Mutations in a minibinder against a DUF7738 domain-containing protein

The target is a DUF7738 domain-containing protein from Bacteroidaceae, possibly shown here as a single domain: MTYNGKPFMPGMSIGELCEIFGHYERLAEPGIFIWDSMGIIMVSHDESGKGSAPVSRIMINWNIELSGFITDEDLKWLKNRCPRQYFTGKMIVGGAVLGRGMHMDDFLKKTNLKFNNNPFPLLYYCHLHDWDYTKAPIHRREEYYTYRIRKSEDGNDIENFDIAINSRGFGDPPYEGPEYEKYINHLD

The starting minibinder: MRFTLITKDDGLPDIFIVDLDVPPDTSDEEIIEILRKAVREQGFNPDNTTAIRTSDGHVLSLKED

Predicted complex (target, then binder):
């Protein structure tokens, strides 16, 4: 993944990511870093280091509108974590460009990544391993990246991009589709 | 059936839609099982997820006791 030609992934420190995206503008909570002017959110779960804690999740928002909430409390909680302006830049994901105003179908035709959206009509996801899972020790096979891309219902417009490190958090293999190899991608 | 899911996993909100092709009289317990599997498959923790059926506002917690 790249932004302005600079590669980035979760697992980098907040300091390293600030060199790419600029300094974060707000903490919504300890470990939730918001770029309000840029539509960017980052999450760190490592509570052991200051300024060196690995970022576990990065979200890029080309649409910042919230909908589908059941309570005023949930809405307030969600708005506190919502950036004030959308991202205006472009990103390269699997060799294809993501940006505001682009259509999901166009991205899917150009990317070299294998996405699934069943049963999620508006959410496309895939899993990535940064190592060859067929040759690695079993304990490394439970660590993976998940890409998620959301689209609008009405316009097929890309709304956001999300990448996270998932590890051993759920007890089951991270990919349980009937042909799980269809959705496994390798970073080169 | 269409649901709006909200998860508070990692403290960052995730809101997404799920369409289930199931009979209208499918039990809550069966729906929860299907939704839990779908949530886990994309890398979220279903124990932090609430589902709301769009048609009538029926609320389901995906958390197991």

All structures and outcomes below are computed predictions, and none has been confirmed by experiment.

What happens when the binder takes the loop mutations D10Y and N45L together? In the starting design, which serves as the first parent, Asp10 rests against the target's His45 and Asn45 against the target's Phe170.

Predicted affinity is essentially unchanged, so the parent stays. Tyr10 still meets the target's His45, while Leu45 finds no lasting partner. Elsewhere, the binder's Gln42 gains a hydrogen bond to the target's Arg148, and the binder's Leu12 loses the target's Ile41. Neither replaced side chain seems essential, although opposing effects could be cancelling.

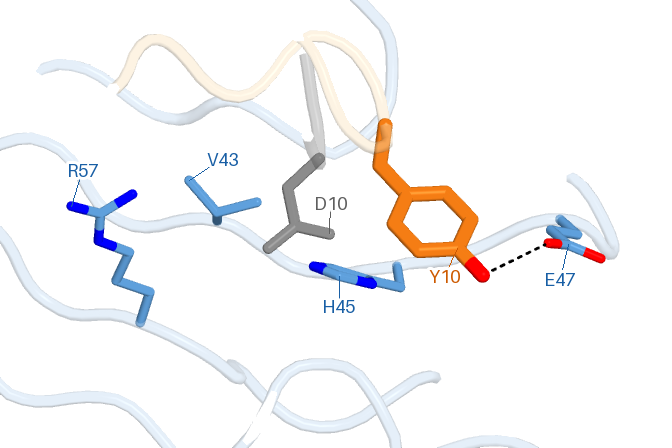
D10Y, with the old side chain in gray, the new one in orange, and target residues Val43, His45, Glu47 and Arg57 in blue. Each close-up shows one of several predicted models, with close polar atoms joined by dashes; a bond that most other predictions lack is treated as absent in the text.

How does V18M fare? Val18, on the binder's second strand, lies against Pro119 and Phe120 in a target loop.

This variant is predicted to bind more weakly and is dropped. Met18 reaches the same target residues, but the binder's Ala38 loses contact with both. The longer side chain may crowd a patch that the binder's strand and helix otherwise share.

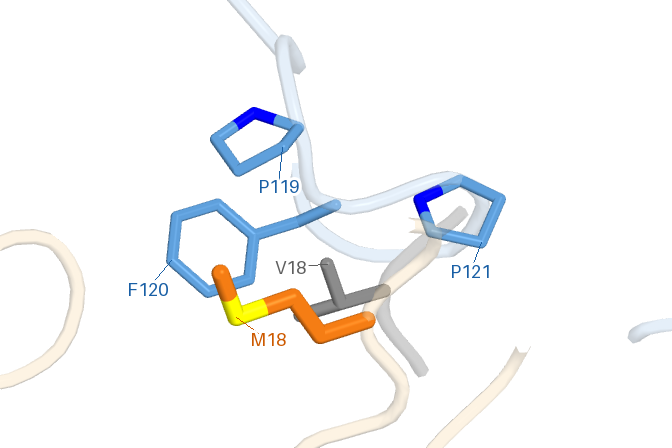
V18M beside target residues Pro119, Phe120 and Pro121.

What does E41H do in the binder's helix, where Glu41 makes a backbone hydrogen bond to the target's His127?

Predicted affinity increases, and this variant becomes the parent. His41 keeps the backbone bond and settles against the target's Tyr125, Tyr180 and Tyr183, although the binder's Ala38 slips off the target's Pro119. In this background, a flat, largely uncharged ring plausibly suits the tyrosines better than a carboxylate does.

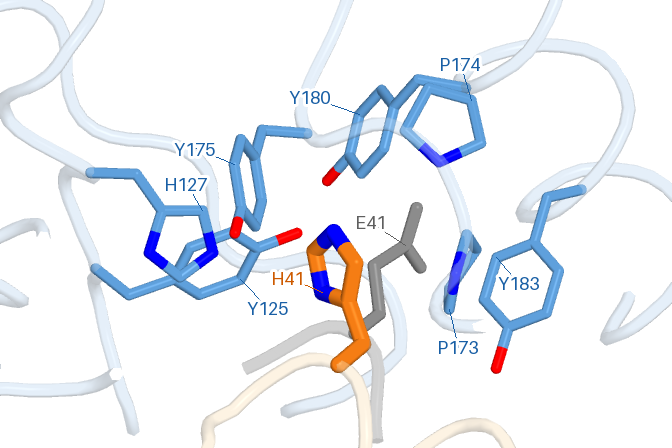
E41H among target residues including Tyr125, His127, Tyr180 and Tyr183.

Gly43, in a binder loop just past the helix, only grazes the target's Tyr144 and Asn166. What follows from G43L?

The mutation is predicted to be damaging, so glycine stays. Leu43 does press against both target residues, and the binder's Gln42 gains the target's Leu123, so the contacts do not explain the loss. One possibility is that the loop needs a backbone shape that glycine adopts easily and leucine only with strain.

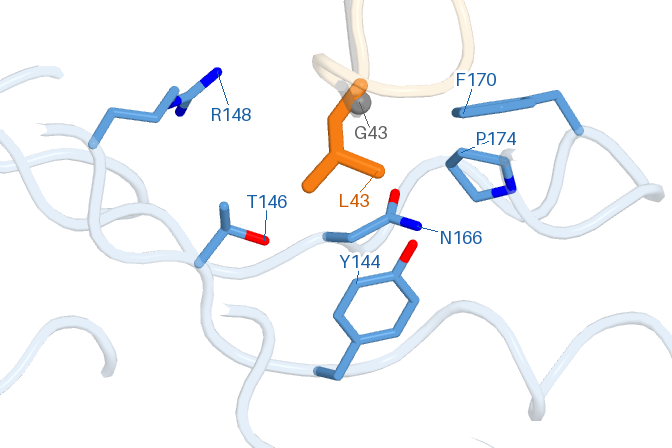
G43L with target residues including Tyr144, Asn166 and Phe170.

Does R40K alter predicted binding? The binder's helical Arg40 makes only glancing contact with the target's Asp172.

There is no appreciable change, and the parent is retained. Lys40 brushes the target's Phe170 and Asp172, and the binder's His41 adds a hydrogen bond to the target's His127. Exchanging one positive side chain for another probably matters little at a site so lightly engaged.

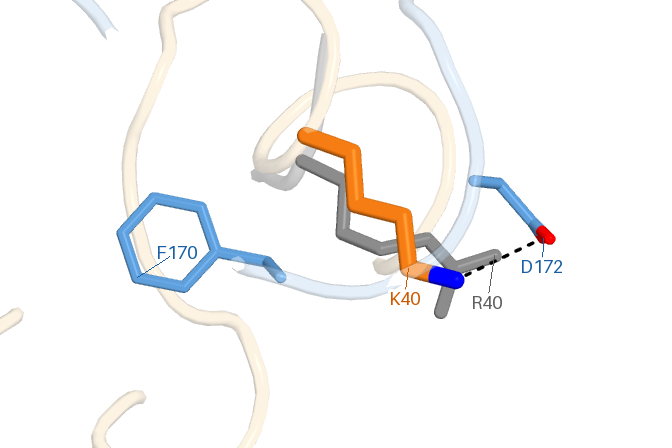
R40K near target residues Phe170 and Asp172.

What is the effect of L12A, given that this binder loop residue nestles against the target's Ile41, Val43, Arg57 and Met59?

The mutation is predicted to be tolerated, though it is not carried forward. Of those target partners, Ala12 keeps only Val43, and the binder's Ile15 also leaves the target's Leu78. Meanwhile the binder's Pro13 and Asp14 pick up the target's Trp62, and the binder's Arg40 forms a salt bridge with the target's Asp172. These gains may offset the lost hydrophobic packing.

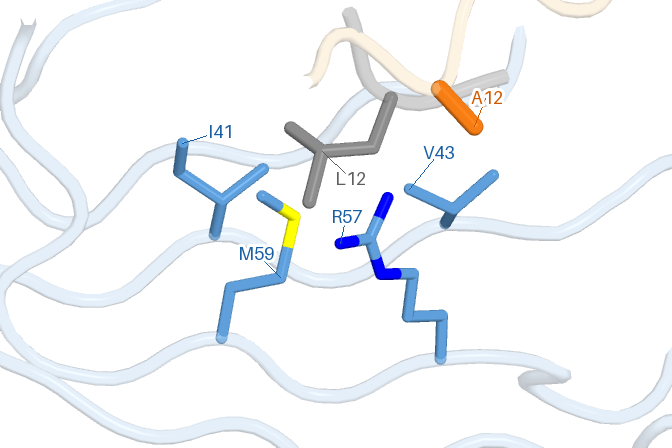
L12A facing target residues Ile41, Val43, Arg57 and Met59.

The binder's helical Gln42 lies against the target's Phe120 and Tyr125 and has a backbone hydrogen bond to its Arg148. How does Q42I compare?

The variant is predicted to bind more tightly and becomes the parent, now carrying E41H and Q42I. Ile42 preserves those contacts and adds the target's Leu123. The binder's His41 gains a hydrogen bond to the target's Tyr125, while binder residues Leu12 and Ala38 meet target residues Ile32 and Pro119, respectively. A branched hydrocarbon likely matches this mostly nonpolar patch better than an amide, which must shed water to be buried.

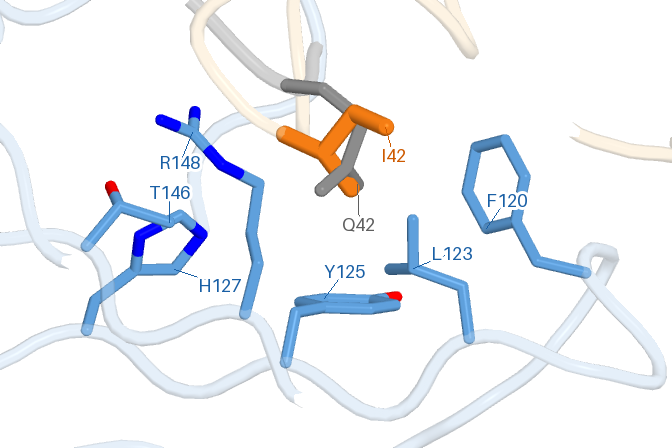
Q42I with target residues including Phe120, Leu123, Tyr125 and Arg148.

What comes of P13V in the binder loop, where Pro13 leans on Trp77, Leu78 and Arg81 of a target helix?

Predicted affinity holds about level, and proline is kept. Val13 touches only the target's Trp77, from which the binder's Lys8 pulls away. This suggests that neither proline's rigidity nor its wider contact with the helix is critical.

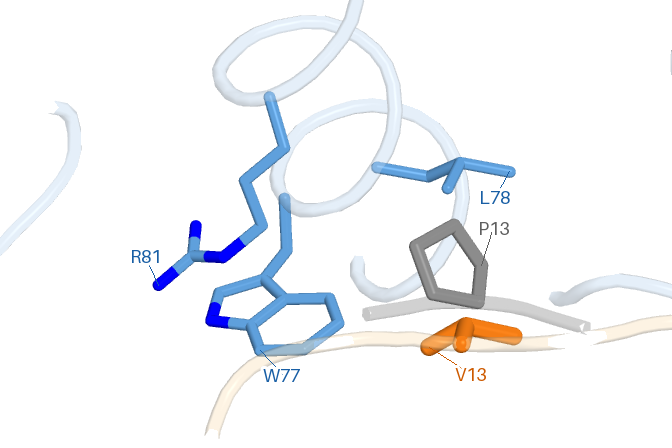
P13V alongside target residues Trp77, Leu78 and Arg81.

In the same binder loop, Lys8 forms a salt bridge with the target's Asp74 and lies along its Trp77. How does the design respond to K8S?

It is predicted to bind about as well as the parent, which remains in place. Ser8 gives up the salt bridge and scarcely reaches the tryptophan. Salt bridges near a surface often contribute little because water competes for both charges, and that may be the case here.

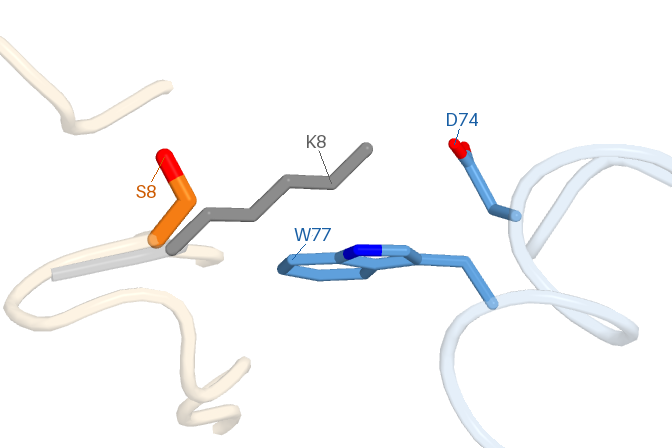
K8S next to target residues Asp74 and Trp77.

What if V18P is combined with H41E? The binder's Val18 sits against the target's Pro119 and Phe120. Its His41 packs against and hydrogen-bonds to the target's Tyr125, with a backbone bond to the target's His127.

Predicted affinity decreases, and the pair is discarded. Pro18 keeps valine's partners, while Glu41 keeps the packing and backbone bond but lacks the hydrogen bond to the tyrosine. Contacts also shift elsewhere: the binder's Ile17 loses the target's Pro121, for example, and the binder's Ile15 gains the target's Ile64 and Leu66. Proline has no backbone NH and could distort the strand, but the loss cannot be assigned to either mutation alone.

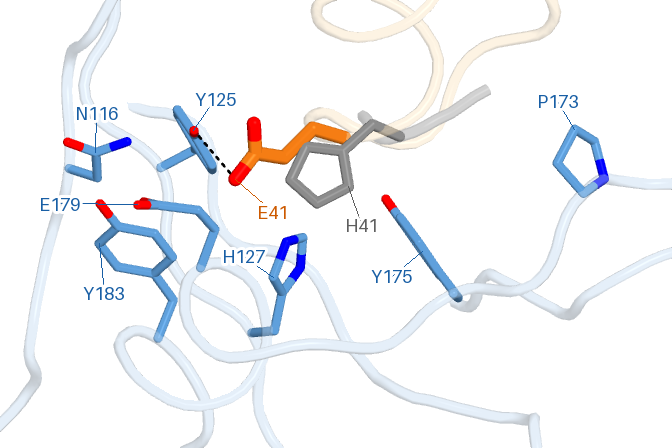
H41E with target residues including Tyr125, His127 and Tyr183.

How does I17T play out on the binder's second strand, where Ile17 touches the target's Pro121?

The mutation is predicted to be neutral and is not adopted. Thr17 touches the same proline. Threonine branches close to the backbone, as isoleucine does, which probably preserves both the strand and this small contact.

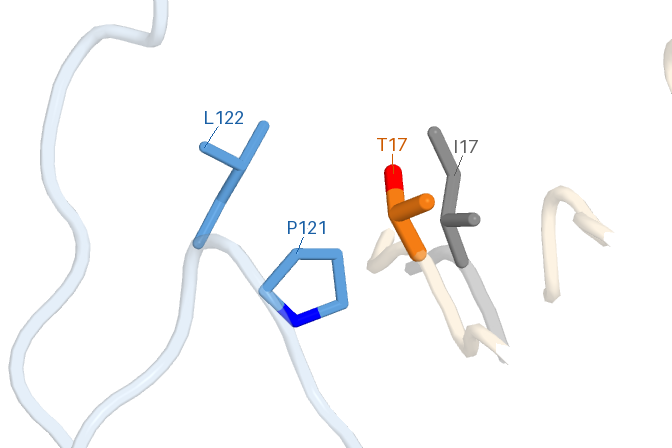
I17T beside target residues Pro121 and Leu122.

What results from pairing A38L with H41D in the binder's helix? Ala38 contacts the target's Pro119 and Phe120, while His41 engages the target's Tyr125 and His127.

Together they leave predicted affinity about where it was, so the parent stands. Leu38 keeps alanine's partners, whereas Asp41 retains only the backbone bond to the target's His127. Either the larger leucine compensates for the lost tyrosine contact or histidine matters less in this background; the pair cannot distinguish these readings.

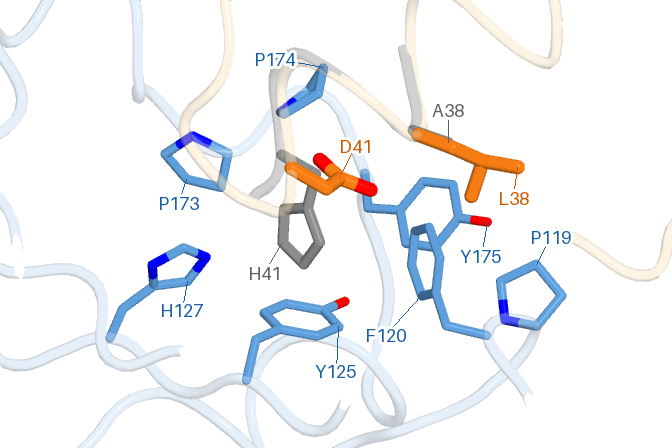
H41D and A38L with target residues including Pro119, Phe120, Tyr125 and His127.

Does moving a side-chain branch, as in I42L, make a difference? The binder's Ile42 fits against the target's Phe120, Leu123 and Tyr125, with a backbone bond to its Arg148.

Leucine is predicted to be tolerated without a clear gain, so isoleucine stays. Leu42 reproduces all of these contacts. The patch appears to accept a hydrocarbon of this size wherever it branches.

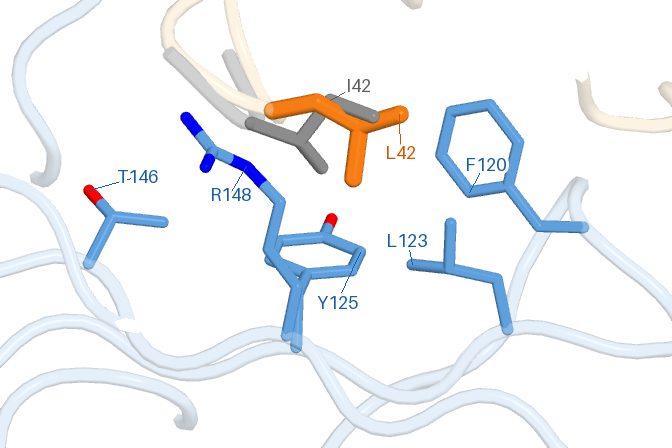
I42L among target residues including Phe120, Leu123 and Tyr125.

The binder's strand residue Asp19 shares a backbone-to-backbone hydrogen bond with the target's Pro119 and rests on its Pro121. What does D19E change?

Predicted binding is much the same, and the parent is kept. Glu19 makes the same contacts, while binder residues Leu12, Ile15 and His41 gain target residues Met59, Ile64 and Tyr175, respectively, to no evident benefit. A bond between backbones is presumably indifferent to a slightly longer side chain.

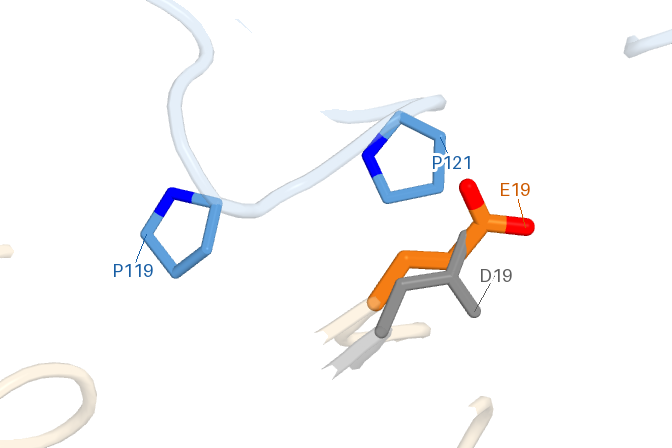
D19E near target residues Pro119 and Pro121.

How do K8Y and I42M perform together? The binder's Lys8 pairs with the target's Asp74 and touches its Trp77, while the binder's Ile42 occupies the target patch of Phe120, Leu123 and Tyr125.

The combination is predicted to bind more weakly and is set aside. Tyr8 hydrogen-bonds to the aspartate and still meets the tryptophan. Met42 keeps isoleucine's contacts and also packs against the target's Arg148. However, binder residues Pro13 and Ala38 lose target residues Arg81 and Phe120, respectively. Either new side chain might displace its neighbors, and their effects cannot be separated.

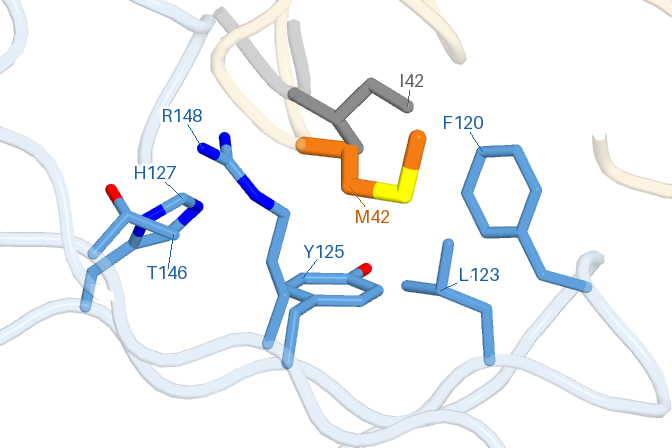
I42M with target residues including Phe120, Leu123, Tyr125 and Arg148.

What about I42R, at the binder position that meets the target's Phe120, Leu123 and Tyr125 and makes the backbone bond to its Arg148?

Predicted affinity decreases sharply, and isoleucine is retained. The variant cannot be placed reliably on the target, so its contacts are unknown. A likely cause is that arginine brings a long, charged side chain into a nonpolar patch, close to the like charges of the target's Arg148 and Arg150.

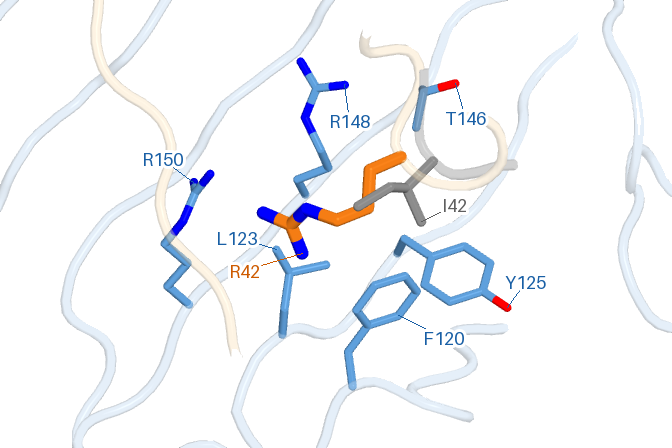
I42R laid onto the parent's pose, with target residues including Phe120, Leu123, Tyr125, Arg148 and Arg150.

What happens when D14F accompanies H41E? Asp14, on the binder's second strand, forms salt bridges with the target's Arg57 and Arg150 but lies near its similarly charged Asp162. The binder's His41 packs against the target's Tyr125 and hydrogen-bonds to it, with a backbone bond to the target's His127.

The pair is predicted to be advantageous and becomes the parent. Phe14 packs against the target's Leu123 and Asp162, and Glu41 maintains histidine's interactions. The binder's Asp9 gains a backbone hydrogen bond to the target's Arg57, which the binder's Phe44 now touches too, and the binder's Ile15 reaches the target's Phe69. Relief of charge repulsion and added nonpolar packing may outweigh the lost salt bridges. Since glutamate at binder position 41 earlier fared worse than histidine, D14F is the likelier contributor, but no variant tests it alone.

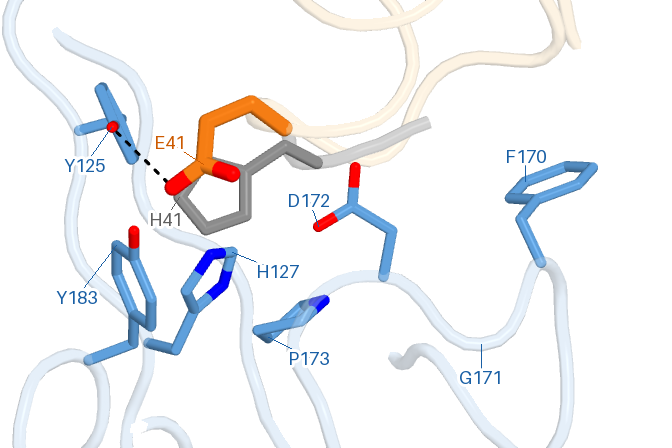
H41E with target residues including Tyr125, His127 and Pro173.

This variant is the best overall and is predicted to bind far more tightly than the starting design. With binder position 41 back to glutamate, it differs from the start only by D14F and Q42I.

Its sequence: MRFTLITKDDGLPFIFIVDLDVPPDTSDEEIIEILRKAVREIGFNPDNTTAIRTSDGHVLSLKED

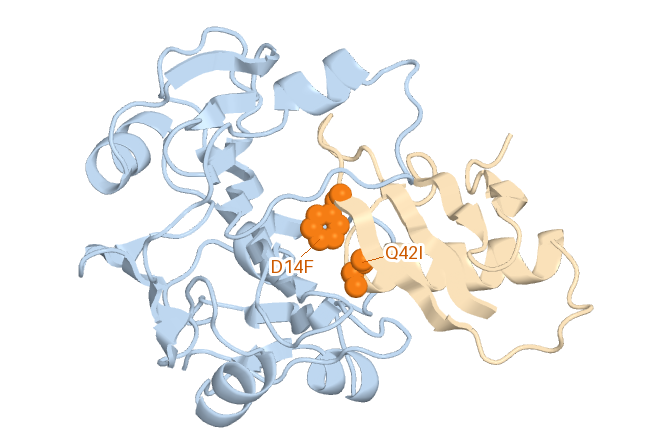
The whole final complex, with the target in pale blue, the binder in pale orange, and the side chains changed by D14F and Q42I as orange spheres.

The predictions favor a binder that covers the target's Pro119, Phe120, Leu123 and Tyr125 with well-fitting nonpolar side chains. The clearest preference is at binder position 42, for isoleucine or leucine. Phenylalanine at 14 appears to extend this surface, with valine at 18 and the unmutated Phe16 alongside. Position 41 keeps its backbone bond to the target's His127 with every side chain tried, and histidine helps there in one background without being required. Binder positions 8, 10, 12, 13, 17, 19, 40 and 45 each accept a substitution with little predicted effect.

Above all, the predictions argue against arginine at binder position 42. They also disfavor methionine at 18 and leucine in place of Gly43. Proline at 18, methionine at 42 and tyrosine at 8 deserve caution, although each appears only as half of a pair predicted to weaken binding.